The target is a C-methyltransferase domain-containing protein.

Target sequence: MIKGIKMQYFEEFLKKINFEKQLKKMAKVYKNKKILIYGAGSFYEVLHSNYDLSCLNIIGISDKNKTAGNVQTLYGYPAIKPGDIKKINPDVILVGLPDPIYLIEALKIDYSGIKIAPLVNKDRIEFLREILKI

Starting nanobody, numbered sequentially along the chain: QVQLVESGGGLVQAGGSLRLSCAASGRTDNIVIAGWFRQAPGKEREFVAVVLLSTGATDYAHSVKGRFTISRDNAKNTVYLQMNSLKPEDTAVYYCAVLVELPGGLYYRYWGQGTQVTVSS

Folding the sequences together gives this model.
């Protein structure tokens, strides 16, 4: 029985959907916008390791578990406690989860007035089907 | 943590129909997608159909599109595959599979035991 999905499946999926092209488009859309990343698990680690995110003005990164305590930096960005996000006042929160739909809904309630969007745009059924196929 | 039991397989003539069922038990509330796969002798297991449990959205392999329909009954924790216009090349063991999502982007896949479908010409 497989207990978890290997990170290489995330790598292959990101190539399949051409995330590099999405990233370039995002850099234009969010030019000069303050971006906070929410969700710094293994999926974000794949993104950070395989793609150059420096084209985005990422001012901090937040995660329910990893930035709740006394962590100062994560992935080279300021670590932001979820409770401090309003003080940081980003223009947009980009969610770094592989299946972010329910978290986006929750964040819209908690951070009304801030744009919330996925970091990776993908077809959800395609994504989950590809994982199920492995 | 999740157990899957398939049923509904059997022998059928070409052009006939069968309905497969996949009953899930255990911790089923975190299942995000369910599907059917099949494996013919000497071949690799191949995708047949999937359904998202939250929305009911579906997707199919090209070879079965228009002939097979996947559906769900969330109250019974059961997924169905209605197979119409069956062909000899649909002969295979059909497996139900589900994907469970846990916090932190953790995914676990569970398989059923399989049910044989044999389509005679």
């Amino acid at each position: 029985m497989i207990k978890g999905i290997k990170m290489q499946y995330f790598e292959e999926f990101l190539k399949k959907i051409n995330f590099e092209k999405q990233l370039k488009k995002m850099a234009k859309v969010y030019k000069n916008k303050k971006i906070l990343i929410y969700g710094a698990g293994s999926f974000y680690e794949v993104l950070h390791s395989n793609y150059d995110l420096s084209c985005l003005n990422i001012i901090g990164i937040s995660d329910k578990n990893k930035t709740a305590g006394n962590v100062q930096t994560l992935y080279g960005y300021p670590a932001i406690k979820p409770g401090d996000i309003k003080k940081i006042n980003p223009d947009v929160i980009l969610v770094g989860l592989p299946d972010p739909i329910y978290l986006i809904e929750a964040l819209k309630i908690d951070y009304s007035g801030i744009k919330i969007a996925p970091l990776v745009n993908k077809d959800r059924i395609e994504f989950l089907r590809e994982i199920l196929k492995i | 943590q999740v157990q899957l039991v398939e049923s509904g397989g059997g022998l059928v003539q070409a052009g006939g129909s069968l309905r497969l069922s996949c009953a899930a038990s255990g911790r089923t509330d975190n299942i995000v997608i369910a599907g059917w796969f099949r494996q013919a002798p000497g071949k690799e297991r191949e995708f047949v159909a999937v359904v998202l449990l939250s929305t009911g959205a579906t997707d199919y392999a090209h070879s079965v599109k228009g002939r097979f329909t996947i559906s769900r009954d969330n109250a019974k924790n059961t997924v169905y595959l209605q197979m119409n216009s069956l062909k000899p090349e649909d002969t295979a063991v059909y497996y139900c599979a589900v994907l469970v999502e846990l916090p932190g982007g953790l995914y676990y896949r569970y398989w059923g035991q399989g049910t044989q479908v044999t389509v005679s010409s």

All structures and binding effects described here are computed, not measured.

## Round 1: Gly105His

The binder's CDR3 residue Gly105, which only grazes target Phe10 and Pro98, becomes histidine. The change is predicted to impair binding and is dropped. No reliable pose emerges, so contacts cannot explain the result.

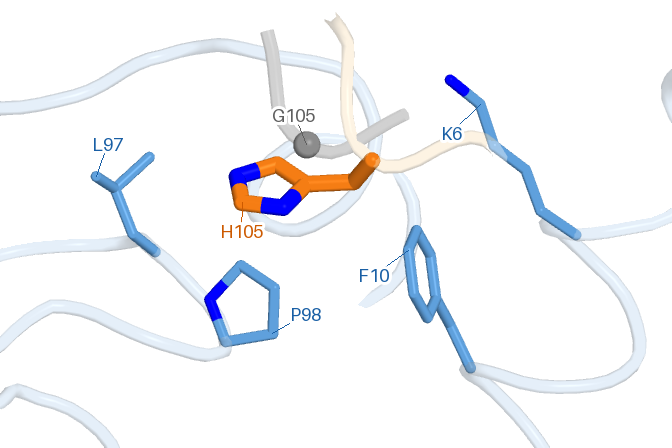
Gly105His near target Phe10, Leu97 and Pro98, with the old residue gray, the new one orange and target residues blue. Here and below, any dashes link polar atoms that lie close in one sampled model; the text counts only contacts that most of the models share.

## Round 2: Tyr108Lys

Lysine replaces Tyr108, a CDR3 residue in marginal contact with target Ile2. This is predicted to improve binding, and the variant becomes the baseline. Lys108 finds no lasting partner, but binder Tyr107 gains packing and a backbone hydrogen bond with target Tyr9, and binder Ile33 reaches target Leu132. Packing against target Asp99 and Ile134 is lost. The benefit may be indirect, arising as the loop resettles.

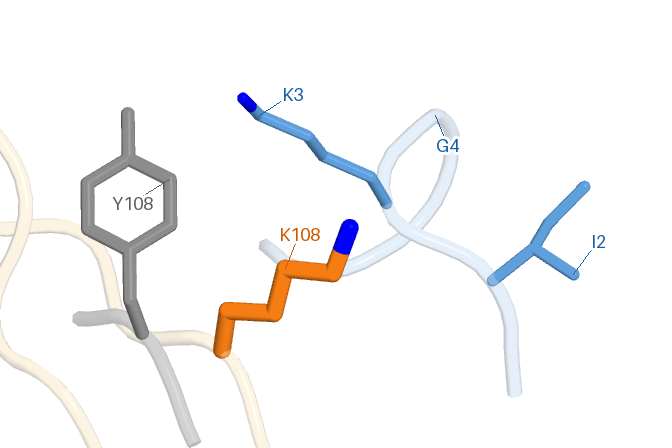
Tyr108Lys beside target Ile2, Lys3 and Gly4.

## Round 3: Ile33Met

In CDR1, Ile33 rests against target Leu128, Arg129 and Leu132. Methionine here is predicted to destabilize the complex greatly. It keeps those partners and adds target Ile125, but binder Tyr107 loses target Pro98, and binder Arg109 loses its hydrogen bond to the target's Leu132 backbone. The longer side chain may shift how CDR3 sits.

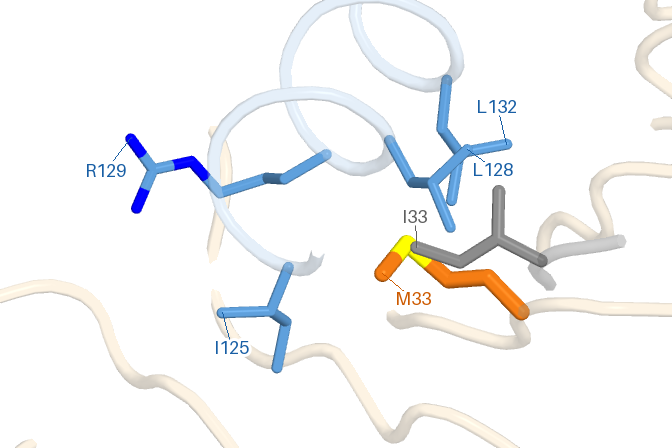
Ile33Met with target Ile125, Leu128, Arg129 and Leu132.

## Round 4: Tyr107Met

Tyr107 of CDR3 lies among target Tyr9, Phe10, Pro98, Phe127, Leu128 and Ile131. Changing it to methionine is predicted to impair binding. Met107 picks up target Ile5 but gives up Tyr9, Phe10 and Ile131, suggesting that a flexible chain covers this hydrophobic patch less fully than a ring.

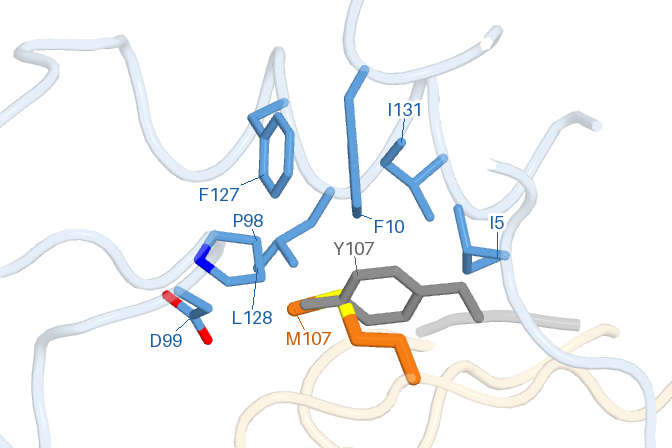
Tyr107Met among target Ile5, Phe10, Pro98, Phe127, Leu128 and Ile131.

## Round 5: Tyr107Asn

The same tyrosine, spanning the same patch, now becomes asparagine. A large destabilization of the complex is predicted. The variant cannot be placed with confidence, plausibly because a small polar amide is a poor substitute for a broad aromatic surface.

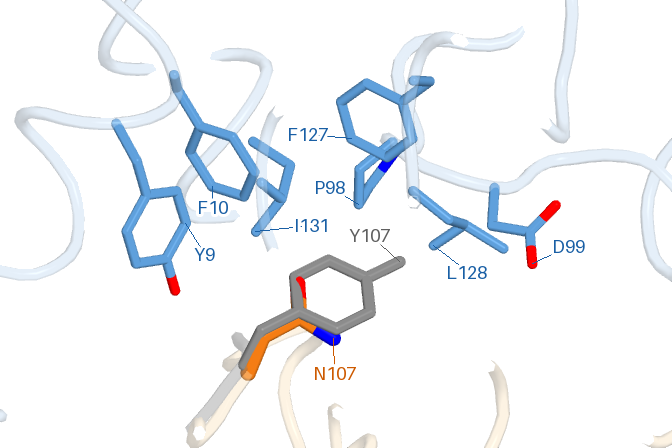
Tyr107Asn laid onto the baseline pose, near target Tyr9, Phe10, Pro98 and Phe127.

## Round 6: Val50Leu

Leucine takes the place of Val50, which contacts target Ile125 and Arg129 from CDR2. Though chemically conservative, the change is predicted to impair binding severely. Its pose is uncertain, and there may be no room for an extra carbon against the target helix.

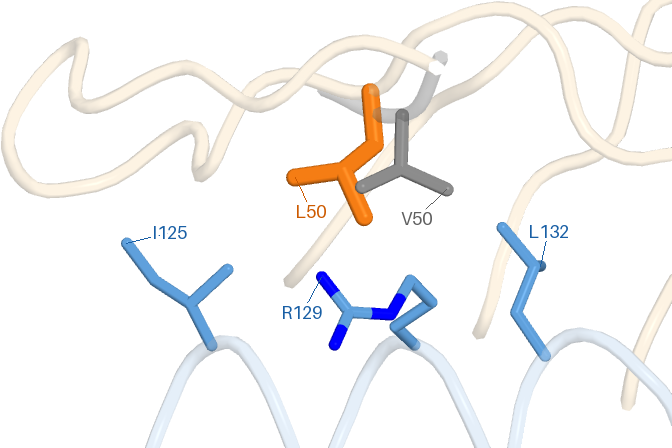
Val50Leu facing target Ile125, Arg129 and Leu132.

## Round 7: Asp59Trp

Asp59 of CDR2 forms a salt bridge with target Arg129 and touches Ile125. Substituting tryptophan is predicted to destabilize the complex sharply. No dependable arrangement results, and the lost charge, the added bulk or both could be responsible.

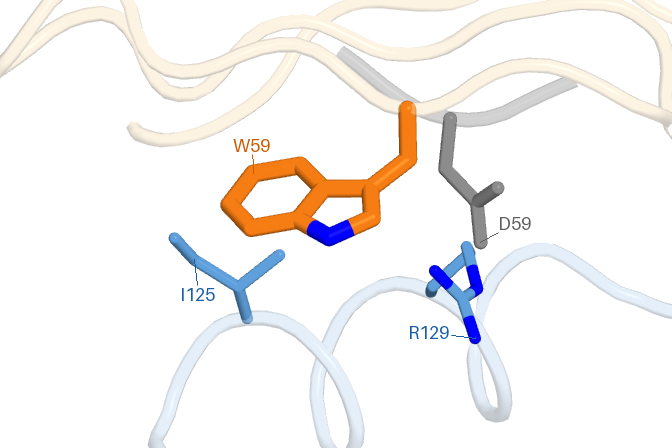
Asp59Trp beside target Ile125 and Arg129.

## Round 8: Gly35Ser

Gly35 in CDR1, just within reach of target Leu132, becomes serine. The prediction is that binding is greatly impaired. The new contacts are unresolved, but glycine may leave space that the target's leucine needs.

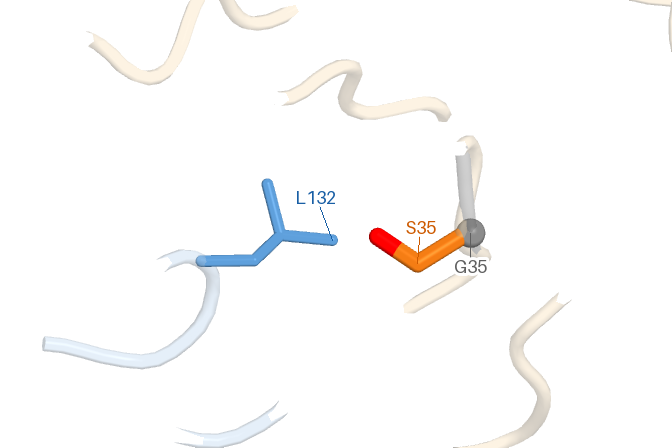
Gly35Ser superimposed on the baseline pose, next to target Leu132.

## Round 9: Leu99Val

The CDR3 residue Leu99 leans on target Ile131 and Leu132. Shortening it to valine is predicted to destabilize the complex markedly. No trustworthy pose is found, and valine may simply fall short of these hydrophobic partners.

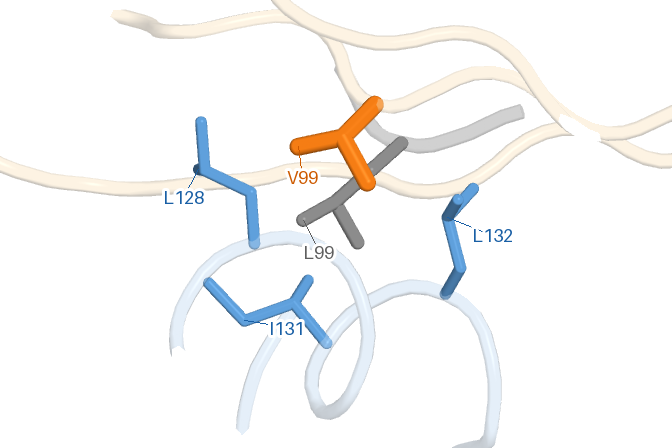
Leu99Val near target Leu128, Ile131 and Leu132.

## Round 10: Tyr107Phe

Phenylalanine removes only the hydroxyl from binder Tyr107, in the patch around target Pro98 and Phe127. Predicted binding is essentially unchanged, and the baseline keeps tyrosine. Phe107 retains target Pro98, Phe127, Leu128 and Ile131 while losing Tyr9 and Phe10, and packing against target Asp99 and Ile134 returns elsewhere. Taken with methionine and asparagine, this suggests that the ring matters more than its hydroxyl.

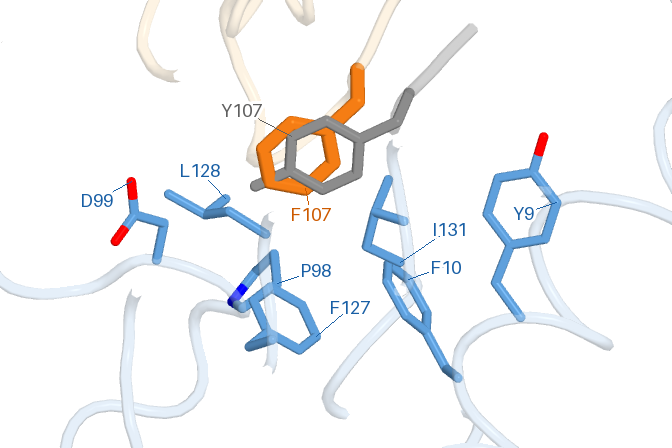
Tyr107Phe among target Tyr9, Phe10, Pro98, Phe127, Leu128 and Ile131.

## Round 11: Gly105His

Binder Gly105, still skimming target Phe10 and Pro98, again becomes histidine, now alongside Lys108 in CDR3. This time the change is predicted to stabilize the complex, and it joins the baseline. His105 packs against target Leu97 and Pro98, probably covering surface that glycine leaves open. Only Tyr108Lys separates this variant from that of round 1, so histidine's value appears to depend on the surrounding loop.

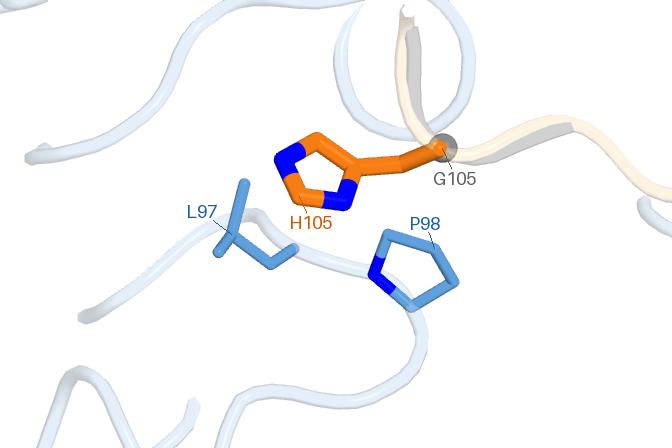
Gly105His with target Leu97 and Pro98.

## Round 12: Gly35Trp

Tryptophan replaces binder Gly35, which brushes target Leu132. It is predicted to impair binding drastically and yields no credible pose. Since small and large side chains both fare badly, this position probably has little room for either.

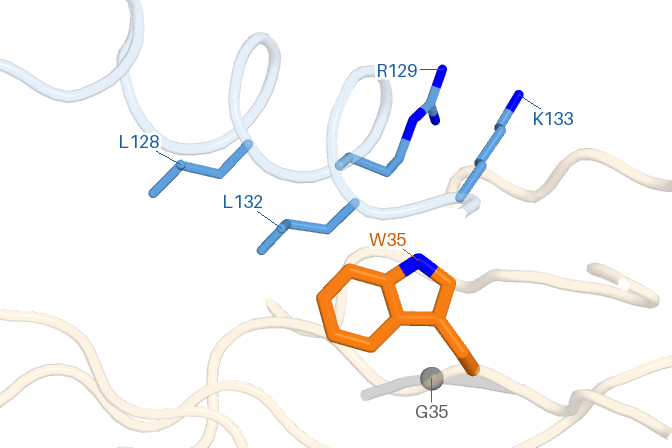
Gly35Trp near target Leu128, Arg129, Leu132 and Lys133.

## Round 13: Ser54Asp

Ser54 in CDR2 hydrogen-bonds to target Arg124. Aspartate at this position is predicted to improve binding and is carried forward. Asp54 forms a salt bridge with that arginine and adds both a hydrogen bond and packing with target Tyr102. The gain likely comes from giving a positive charge and a hydrogen-bond donor one shared carboxylate partner.

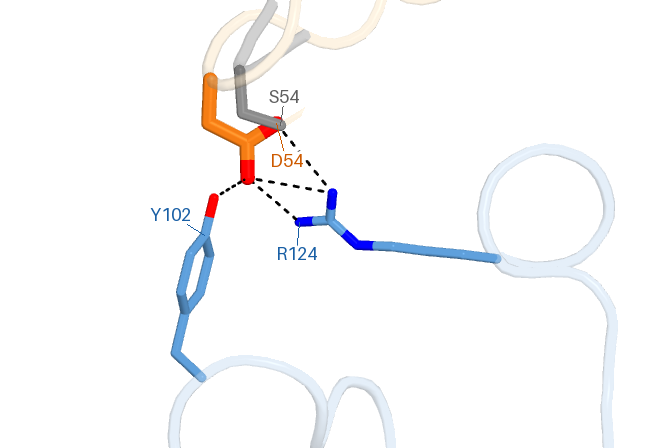
Ser54Asp with target Tyr102 and Arg124.

## Round 14: Leu99Phe

Binder Leu99, against target Ile131 and Leu132, is enlarged to phenylalanine. The complex is predicted to be strongly destabilized, with no well-defined pose. Together with the valine result, this implies that the site selects for size and shape as well as hydrophobicity.

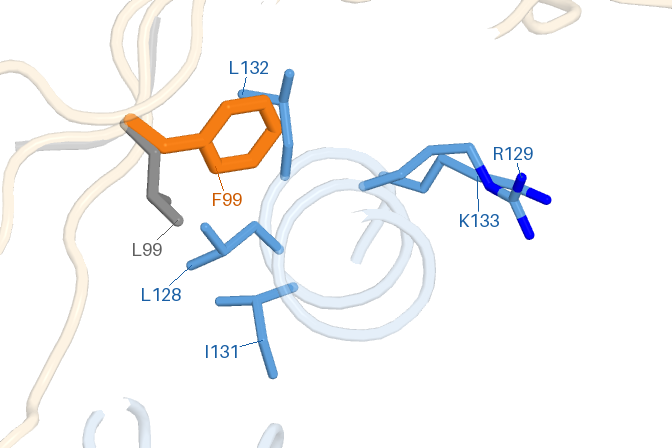
Leu99Phe overlaid on the baseline pose, near target Leu128, Ile131 and Leu132.

## Round 15: Leu52Phe

Leu52 of CDR2 nestles among target Arg124, Ile125 and Leu128. Exchanging it for phenylalanine is predicted to impair binding heavily. The binder's placement becomes uncertain, perhaps because the rigid ring crowds the helix.

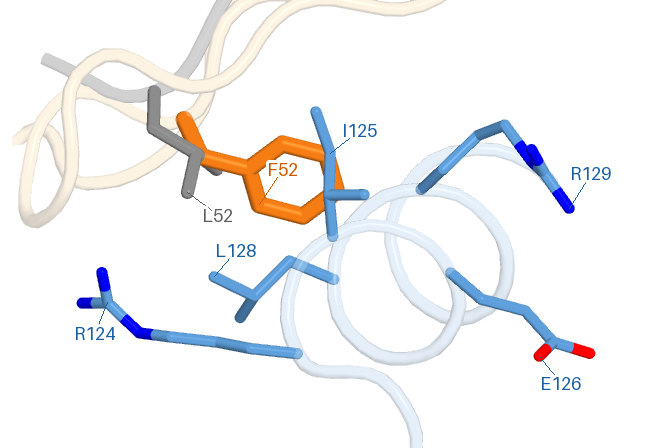
Leu52Phe laid onto the baseline pose, beside target Arg124, Ile125 and Leu128.

## Round 16: Leu52Met

The same leucine, with the same target partners, becomes methionine. This is predicted to destabilize the complex, so the baseline stands. Met52 keeps target Arg124 and Ile125 but loses Leu128, while binder Ile33 and Asp59 lose their packing against target Arg129 and Ile125, respectively. Methionine may adapt more readily than phenylalanine without reproducing leucine's branched fit.

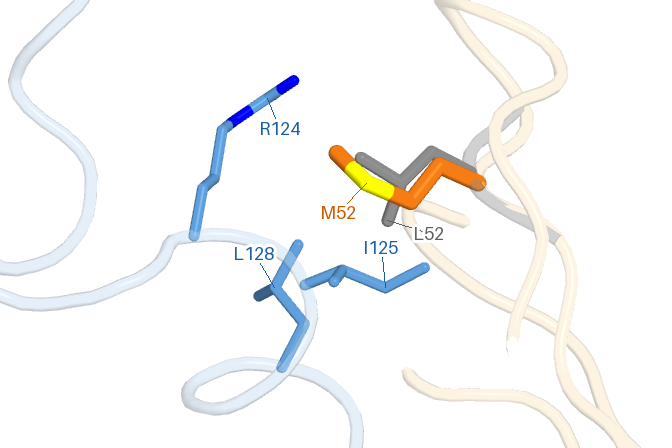
Leu52Met with target Arg124, Ile125 and Leu128.

## The resulting design and what the target favors

The best design carries Tyr108Lys, Gly105His and Ser54Asp, which together are predicted to improve binding greatly over the start, with a confidently modelled interface.

Final sequence: QVQLVESGGGLVQAGGSLRLSCAASGRTDNIVIAGWFRQAPGKEREFVAVVLLDTGATDYAHSVKGRFTISRDNAKNTVYLQMNSLKPEDTAVYYCAVLVELPGHLYKRYWGQGTQVTVSS

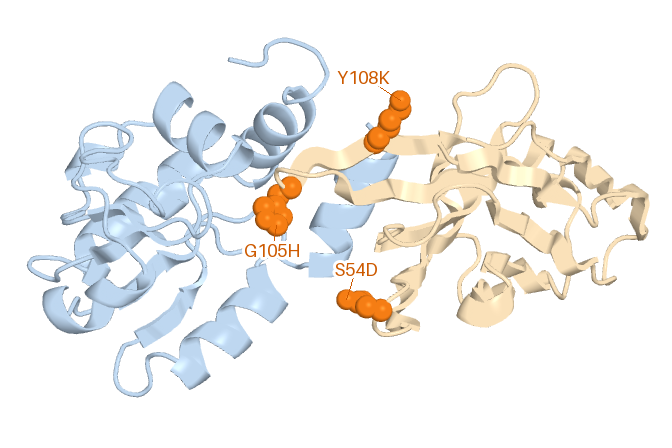
The final complex, with the target pale blue, the binder pale orange and the changed side chains as orange spheres.

The predictions favor a closely fitted hydrophobic surface against the target's helical Ile125, Leu128, Ile131 and Leu132. Binder Ile33, Val50, Leu52 and Leu99 supply it, with Gly35 apparently leaving room. Every replacement tried at these positions is predicted to impair binding, so even conservative changes of size or branching are best avoided. Binder Phe37, Phe47 and Arg109 also contact this region but remain untested.

Around that core, the predictions favor acidic residues at binder positions 54 and 59, facing target Arg124 and Arg129. In CDR3 they favor an aromatic ring at 107 over a flexible or small polar side chain, lysine over tyrosine at 108, and, with that lysine present, histidine at 105 against target Leu97 and Pro98.